Side-chain recognition between a nanobody and a RelE/ParE family toxin

The target was a type II toxin-antitoxin system RelE/ParE family toxin from Sphingobacteriaceae, or possibly one domain of it: MITYKTVLYLKAQRELSKSYEWYEKQKSGLGEKFINQVKLDFQVIAKNPKHYPNKASKYREFVMKNYPYLIIYEIDEVNNEILIASIFHEKRNPKLK

The starting binder was a nanobody: QVQLQESGGGLVQAGGSLRLSCAASGHTSNINAIGWFRQAPGKEREFVGAILWSIPFTSYADSVKDRFTISRDNAKNTVYLEMNNLKPEDTAVYYCAAIARGERFTIYEEDFAYWGQGTQVTVSS

Co-folded model of the target and the binder:
């Protein structure tokens, strides 16, 4: 079985930090719940990374469970990695991805 | 110019718990993430888990998932490894290490720029 490891690009890391802070401002603990769901969704992607669609690019899109975000990633098959490029808020214009 | 100091290692019975600390000093603004690695006698050093410096995003090796918890106290520039339900196979020298600012978050030891000297954890049966 191929096991994919998750790597975070700096853009995705910064976006996670901003969203975490926003949720914590709404209520203590909501940021942690958001991060926990992100980790679960990364595991789902890693189990079947080619399942999710891409749009004429190397990047694929996964709709985050229970949150209005897209996880934008690419697959590095040489190193068996899922490279998380962005955690993008769904209300944004798609061309900004 | 980041210095890392592990502490909290020791001897513990199987099934017991132990908390390791990784205190960071120097130019801590250069830290992107802190990871824990371990090396058992006769084995290669292996990844245990890591946490981002700025938020509580964590990643764990499958062998320690659900038994080990990484947390941080940014006021003290310290990361903790809480080890529960310890097993003899957890016996190793434990190292903390840091990914530098501007580098991506990974689990691979070659991507960690700063390393502590290690602390021994021994789990007796």
């Amino acid at each position: 079985m191929i096991t994919y490891k998750t790597v975070l690009y700096l853009k995705a890391q910064r976006e996670l930090s901003k969203s975490y802070e926003w949720y914590e401002k709404q209520k203590s603990g909501l940021g942690e719940k958001f991060i926990n769901q992100v980790k679960l969704d990364f595991q789902v992607i890693a189990k079947n990374p080619k399942h999710y669609p891409n749009k004429a690019s190397k990047y694929r899109e996964f709709v985050m469970k229970n949150y209005p975000y897209l996880i934008i990633y690419e697959i590095d098959e040489v190193n068996n990695e899922i490279l998380i490029a962005s955690i993008f808020h769904e209300k944004r214009n798609p061309k900004l991805k | 110019q980041v210095q890392l100091q592990e502490s909290g290692g020791g001897l513990v019975q199987a099934g017991g718990s132990l908390r390791l600390s990784c205190a960071a000093s120097g130019h801590t603004s250069n830290i992107n993430a802190i990871g824990w690695f371990r090396q058992a006698p006769g084995k290669e050093r292996e990844f245990v888990g890591a946490i981002l410096w700025s938020i509580p995003f964590t990643s764990y090796a499958d062998s320690v998932k659900d038994r080990f918890t990484i947390s941080r106290d940014n006021a003290k520039n310290t990361v903790y490894l809480e080890m529960n339900n310890l097993k003899p196979e957890d016996t190793a020298v434990y190292y903390c290490a840091a990914i530098a600012r501007g580098e991506r978050f990974t689990i691979y030891e070659e991507d960690f720029a700063y390393w502590g000297q290690g602390t021994q954890v021994t789990v007796s049966s």

The site combined helices and strands. With each chain numbered sequentially, without antibody numbering conventions, the binder's CDR2 loop lay across target helix residues Q13, L16, S17, Y20, I35, K39 and F42 and reached L8. CDR3 met strand residues K5, V7, L8 and E81, while CDR1 supplied a hydrogen bond to Q13. All structures were computational predictions, and all outcomes were calculated from their interfaces rather than measured. Each trial was compared with the baseline, the best design up to that point.

Trial 1 changed P to V at position 56 in CDR2, where the proline packed against target Y20. The modelled interface deteriorated, and no reliable pose emerged. Proline both restrains a backbone and offers a small ring to aromatic partners, and valine probably replaced neither function.

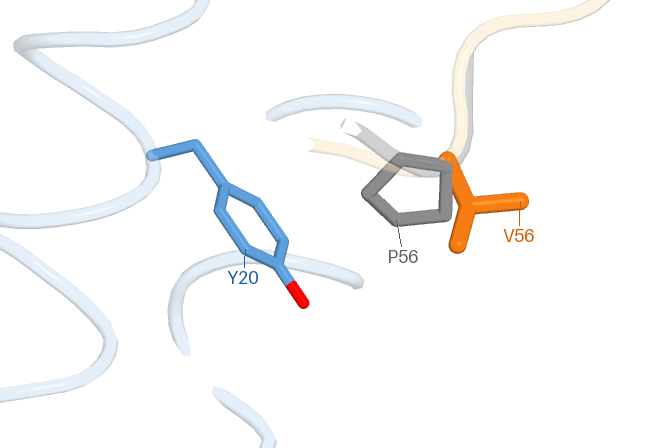
The edit P to V at position 56 is shown beside target Y20, with the old side chain gray, the new one orange and target residues blue. These views use one predicted model apiece and draw its polar contacts as dashes; only those that persist from model to model count as bonds in the text.

Trial 2 changed N to P at position 32 in CDR1, where the asparagine hydrogen-bonded to target Q13. The modelled interface deteriorated, leaving the binder's placement uncertain. Two side-chain amides can donate and accept hydrogen bonds with each other, and losing that pairing was a plausible cause.

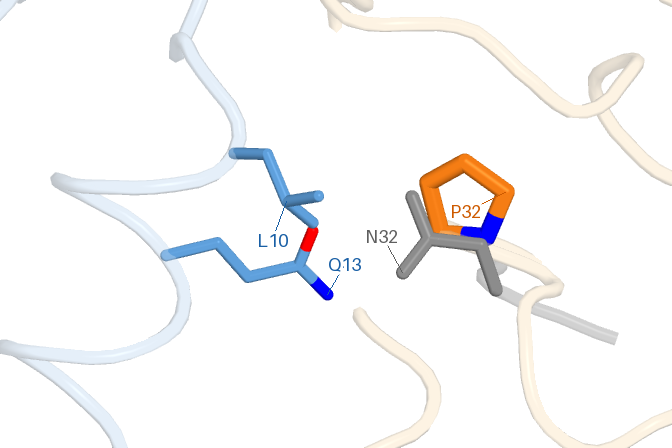
N to P at position 32 is shown with target L10 and Q13.

Trial 3 changed T to S at position 106 in CDR3, where the threonine only grazed target V7. The modelled interface improved, and the edit entered the baseline. Serine made no persistent target contact, so direct interactions did not explain the gain. Removing a methyl group may have let the loop settle more easily.

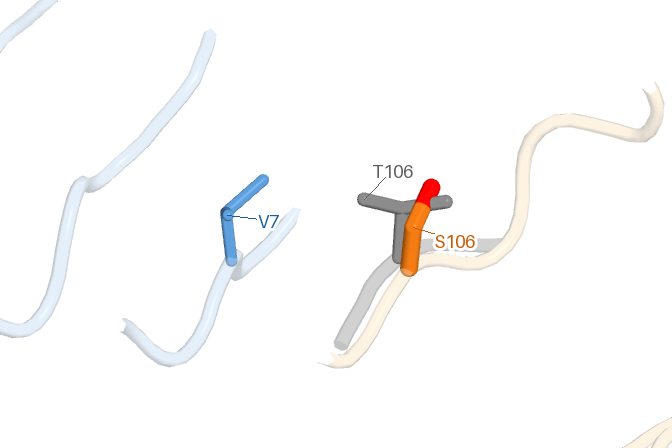
T to S at position 106 is shown with target V7.

Trial 4 combined N to A at position 32 with F to Y at position 105 in CDR3. The asparagine bonded to target Q13, while the phenylalanine packed on L8 and hydrogen-bonded to Q13 through the backbone. The modelled interface deteriorated sharply, with no dependable pose. Alanine removed an amide and tyrosine added a hydroxyl near a nonpolar contact, and either could have been responsible.

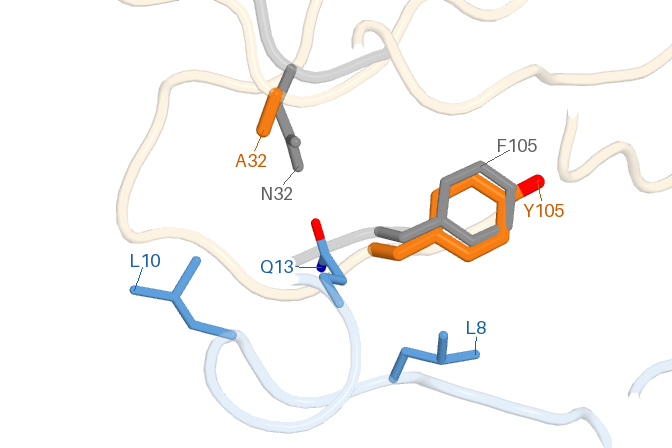
N to A at position 32 and F to Y at position 105 are shown with target L8, L10 and Q13.

Trial 5 paired N to V at position 32 with F to Y at position 57 in CDR2. The asparagine's partner was target Q13, and the phenylalanine lay against L8, I35, K39 and F42. A large deterioration of the modelled interface followed, and the binder could not be placed reliably. Loss of the amide had again accompanied a setback, so this trial said little about the tyrosine itself.

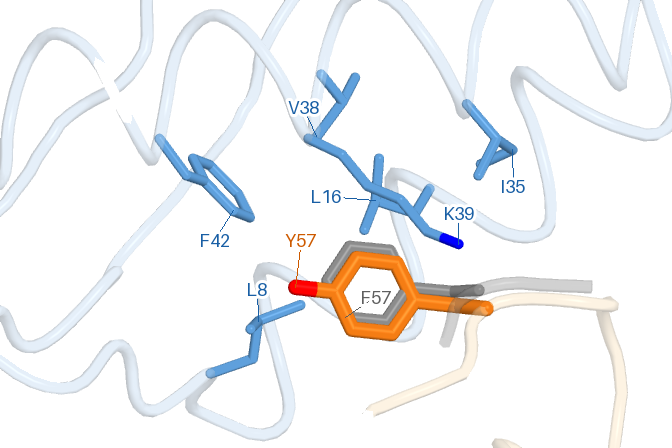
F to Y at position 57 is shown among target L8, L16, I35, V38, K39 and F42.

Trial 6 changed F to L at both positions 57 and 105. The first ring contacted target L8, I35, K39 and F42, and the second also rested on L8. The modelled interface deteriorated greatly, and the pose became uncertain. Leucine is hydrophobic but lacks a broad, flat face, which suggested that at least one position needed more than nonpolar character.

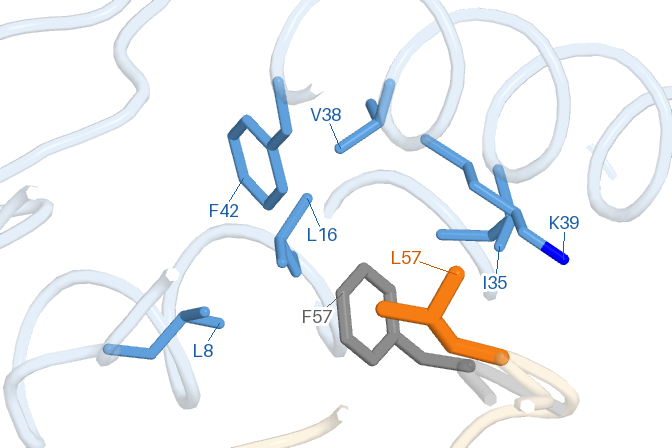
F to L at position 57 is shown among target L8, L16, I35, V38, K39 and F42.

Trial 7 joined I to Y at position 55 in CDR2 with F to L at position 105. The isoleucine packed along target L16, S17 and Y20, and the phenylalanine against L8. The modelled interface deteriorated severely and yielded no trustworthy pose. The added ring may have crowded the helix, or the removed ring may have left a gap.

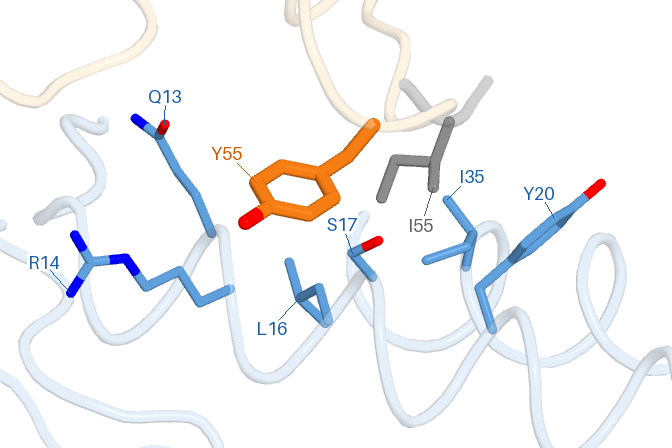
I to Y at position 55 is shown with target Q13, L16, S17, Y20 and I35.

Trial 8 changed I to L at position 55, the binder residue lying against target L16, S17 and Y20. The modelled interface deteriorated sharply, and no convincing pose remained. These side chains are isomers, with isoleucine branching closer to the backbone. The result therefore pointed to a requirement for shape, which equal size and similar hydrophobicity did not satisfy.

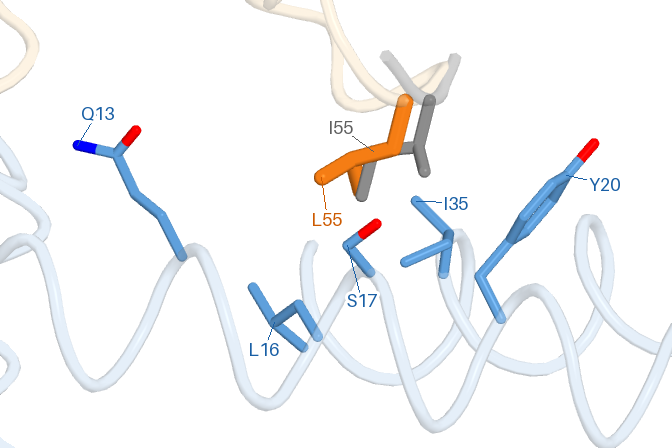
I to L at position 55 is shown with target Q13, L16, S17, Y20 and I35.

Trial 9 combined I to Y at position 55 with T to Q at position 58, both in CDR2. The isoleucine touched target L16, S17 and Y20, and the threonine hydrogen-bonded to K39. Deterioration of the modelled interface was large, and the placement was unreliable. The result fitted a strict shape preference at position 55, although glutamine's longer reach could also have misplaced its polar group.

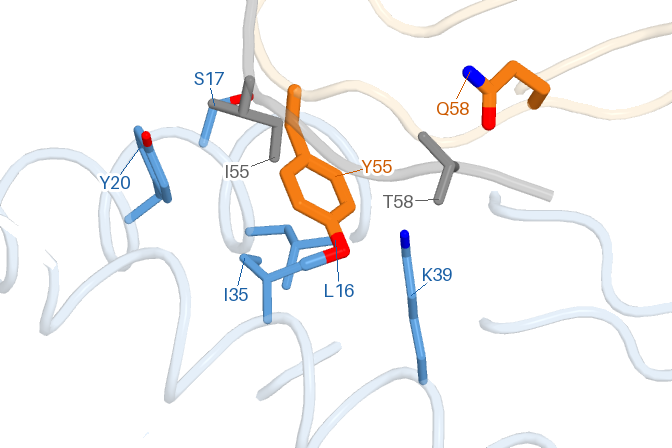
I to Y at position 55 and T to Q at position 58 are shown with target L16, S17, Y20, I35 and K39.

Trial 10 changed F to I at position 57 and G to R at position 102 in CDR3. The phenylalanine packed on target L8, I35, K39 and F42, whereas the glycine scarcely reached L10. The modelled interface deteriorated greatly, without a credible pose. Isoleucine may have underfilled the ring's space, or arginine may have burdened a loop that relied on glycine's small size and flexibility.

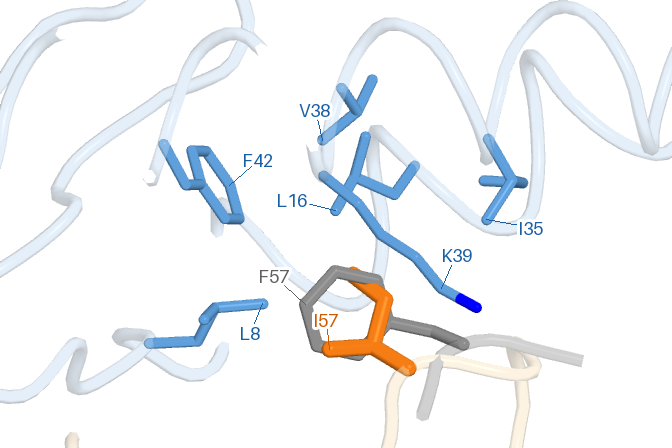
F to I at position 57 is shown among target L8, L16, I35, V38, K39 and F42.

Trial 11 changed T to M at position 58, whose threonine hydrogen-bonded to target K39. The modelled interface deteriorated, and the binder's position was left in doubt. Methionine is a poor partner for a lysine ammonium group. Taken with the glutamine variant, this suggested a preference for a short side chain holding its oxygen near the backbone.

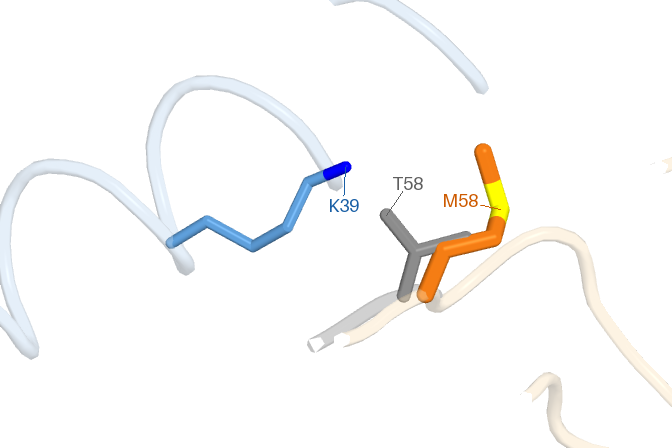
T to M at position 58 is shown with target K39.

Trial 12 paired F to Y at position 57 with I to Y at position 107 in CDR3. The phenylalanine contacted target L8, I35, K39 and F42, and the isoleucine contacted K5. The modelled interface improved, and both edits were carried forward. Binder Y57 kept the same partners, while Y107 packed on K5, V7 and E81 and hydrogen-bonded to E81. A ring tipped with a hydroxyl plausibly suited this mixed polar and nonpolar strand surface, though neither edit was tested alone. Tyrosine's acceptance at position 57 also shifted suspicion in trial 5 toward the valine.

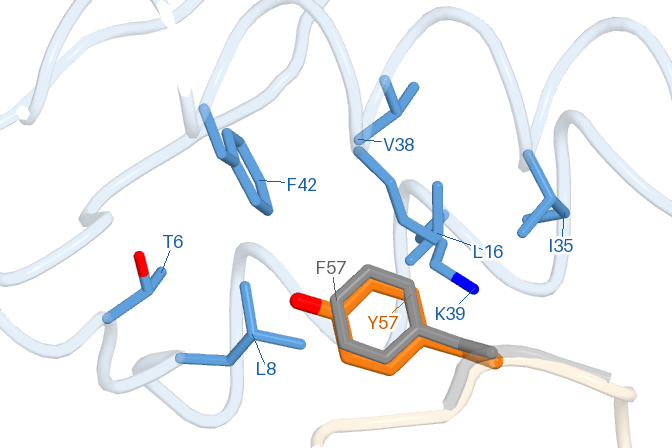
F to Y at position 57 is shown among target T6, L8, L16, I35, K39 and F42.

Trial 13 changed Y to R at position 108 in CDR3, where the tyrosine packed on target E81 and hydrogen-bonded to it. The modelled interface improved greatly, giving a new baseline. Arginine formed a salt bridge with E81 and both packed against and hydrogen-bonded to target N79. Elsewhere, binder E103 gained a backbone hydrogen bond to Q13, and binder R104 gained packing on Y9. The long, positively charged side chain probably complemented the acid while reaching the nearby amide, and may have helped seat the whole loop.

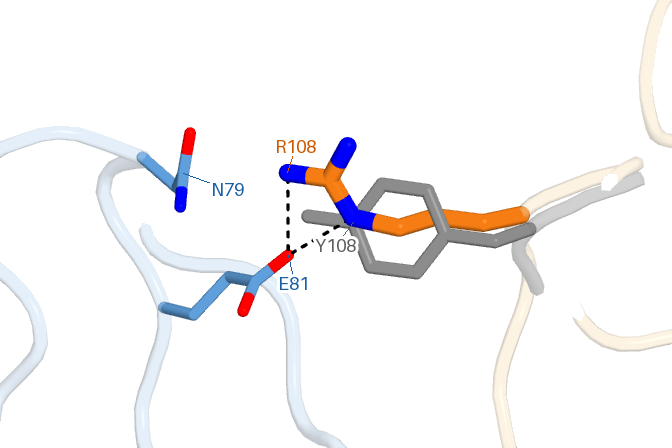
Y to R at position 108 is shown with target N79 and E81.

Trial 14 combined Y to F at position 57 with E to G at position 110 in CDR3. The tyrosine now lay against target L8, L16, I35, K39 and F42, and the glutamate had no regular target partner. The modelled interface deteriorated. Phenylalanine kept those contacts except I35, glycine made no lasting contact, and binder F105 gained packing on L8. Poorer filling or a more mobile loop could have explained the decline.

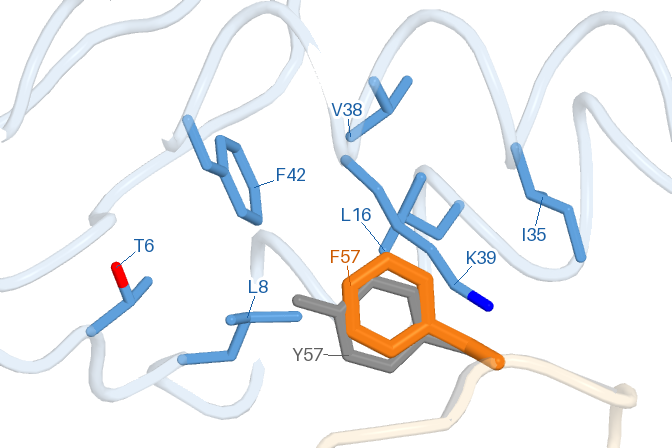
Y to F at position 57 is shown among target T6, L8, L16, I35, K39 and F42.

Trial 15 combined Y to F at position 57 with I to V at position 99 in CDR3. The tyrosine touched target L8, L16, I35, K39 and F42, while the isoleucine made no steady target contact. The modelled interface deteriorated sharply. Phenylalanine retained all those partners, valine gained none, and binder F105 again packed on L8. However, binder E103 lost its backbone bond to Q13 and R104 lost its packing on Y9. The smaller valine may have given CDR3 less internal support, but the missing hydroxyl could not be excluded as a cause.

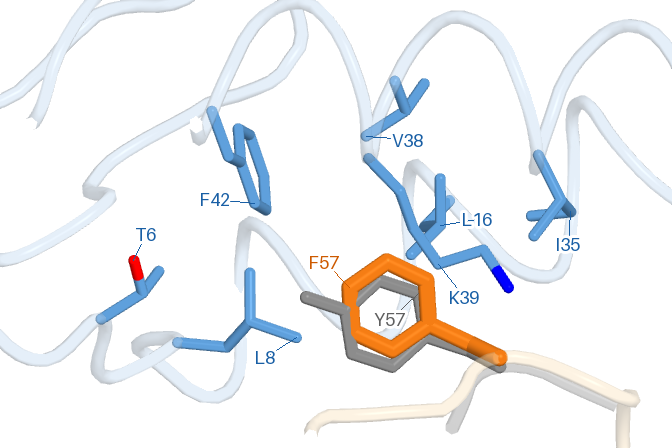
Y to F at position 57 is shown with target L8, L16, I35, V38, K39 and F42.

Trial 16 changed E to M at position 103 in CDR3, which had a backbone hydrogen bond to target Q13. The modelled interface underwent a large deterioration. Methionine packed on L8 and Q13 and formed a main-chain hydrogen bond with L8. Meanwhile, the binder lost the S54 bond to S17, the R104 packing on Y9 and the F105 packing on Q13. The nonpolar side chain apparently drew the loop into another arrangement, gaining local contacts at the expense of others.

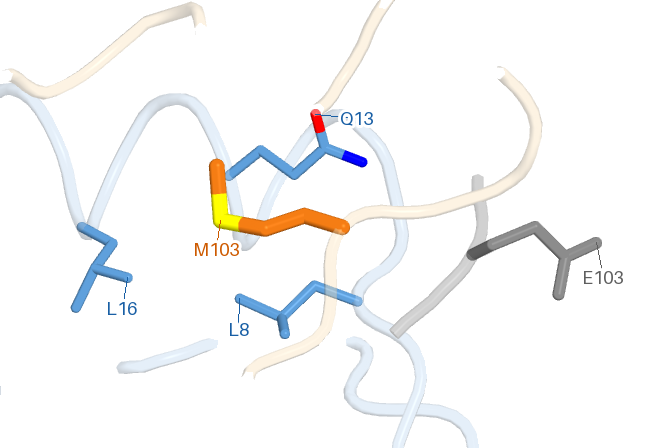
E to M at position 103 is shown with target L8, Q13 and L16, with the old binder laid onto the new pose.

Trial 17 changed F to Y at position 105 and S to W at position 106. The phenylalanine paired its main chain with that of target L8 and packed on Q13, while the serine just brushed V7. The modelled interface deteriorated severely, and no pose could be trusted. Tryptophan may have crowded a position where a smaller residue had helped, although the added hydroxyl at position 105 might also have interfered.

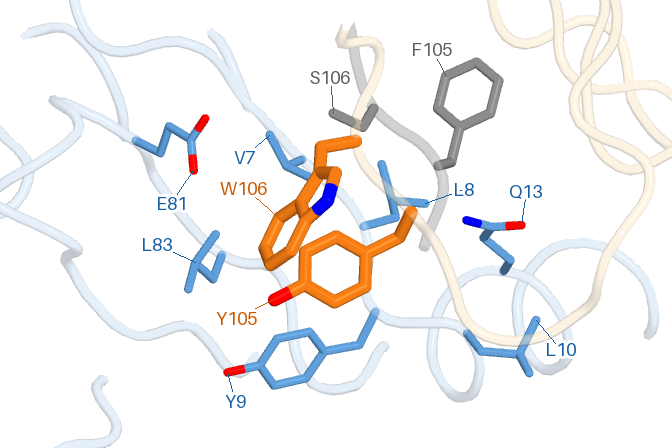
F to Y at position 105 and S to W at position 106 are shown with target V7, L8, Y9, L10 and Q13.

Trial 18 changed N to S at position 30 in CDR1, where the asparagine had no persistent target contact. The modelled interface was essentially unchanged, and the baseline was retained. Serine also stayed clear of the target, as might be expected for an exchange of small polar residues outside the contact surface.

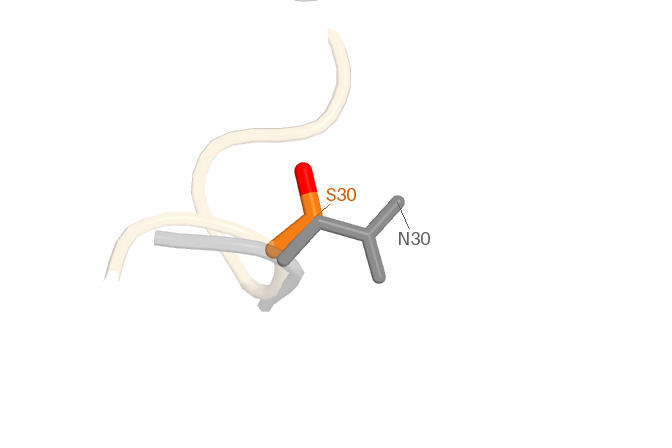
N to S at position 30 is shown, with no target residue near enough to be drawn.

The best design was that of trial 13, with a confidently modelled interface greatly improved over the start. It carried F to Y at position 57, T to S at position 106, I to Y at position 107 and Y to R at position 108.

Its sequence was: QVQLQESGGGLVQAGGSLRLSCAASGHTSNINAIGWFRQAPGKEREFVGAILWSIPYTSYADSVKDRFTISRDNAKNTVYLEMNNLKPEDTAVYYCAAIARGERFSYREEDFAYWGQGTQVTVSS

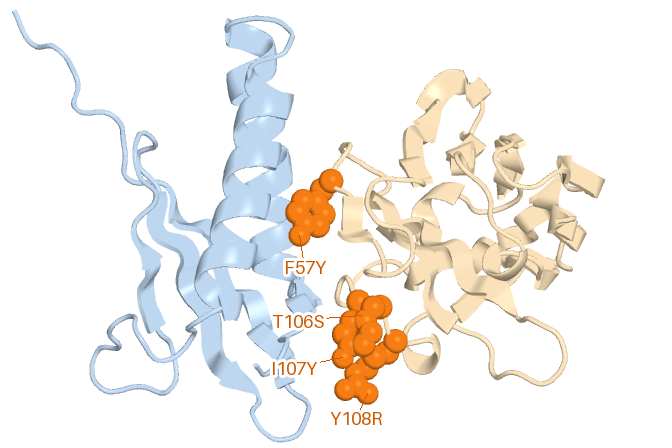
The final complex is shown with the target pale blue, the binder pale orange and side chains that differ from the start as orange spheres.

On the target's helices, the predictions favored close complementarity: binder I55 and P56 against Y20 and its neighbors, and an aromatic ring at position 57 among L8, L16, I35, K39 and F42. Tyrosine featured there in the best design, although its advantage over phenylalanine was never isolated. Short polar side chains supplied hydrogen bonds, with binder N32 meeting target Q13, S54 meeting S17 and T58 meeting K39.

Along the strands, the predictions favored keeping binder E103, R104 and F105, with the F105 main chain paired to target L8, followed by a small residue at position 106. Target E81 was best served by tyrosine at position 107 and arginine at position 108, the latter also reaching N79. The predictions argued against removing the amide at position 32, reshaping positions 55 and 56, lengthening position 58 or placing methionine at position 103. Aliphatic residues at position 57, replacements for F105 and bulk at position 106 also appeared unfavorable, though that evidence came only from combined edits.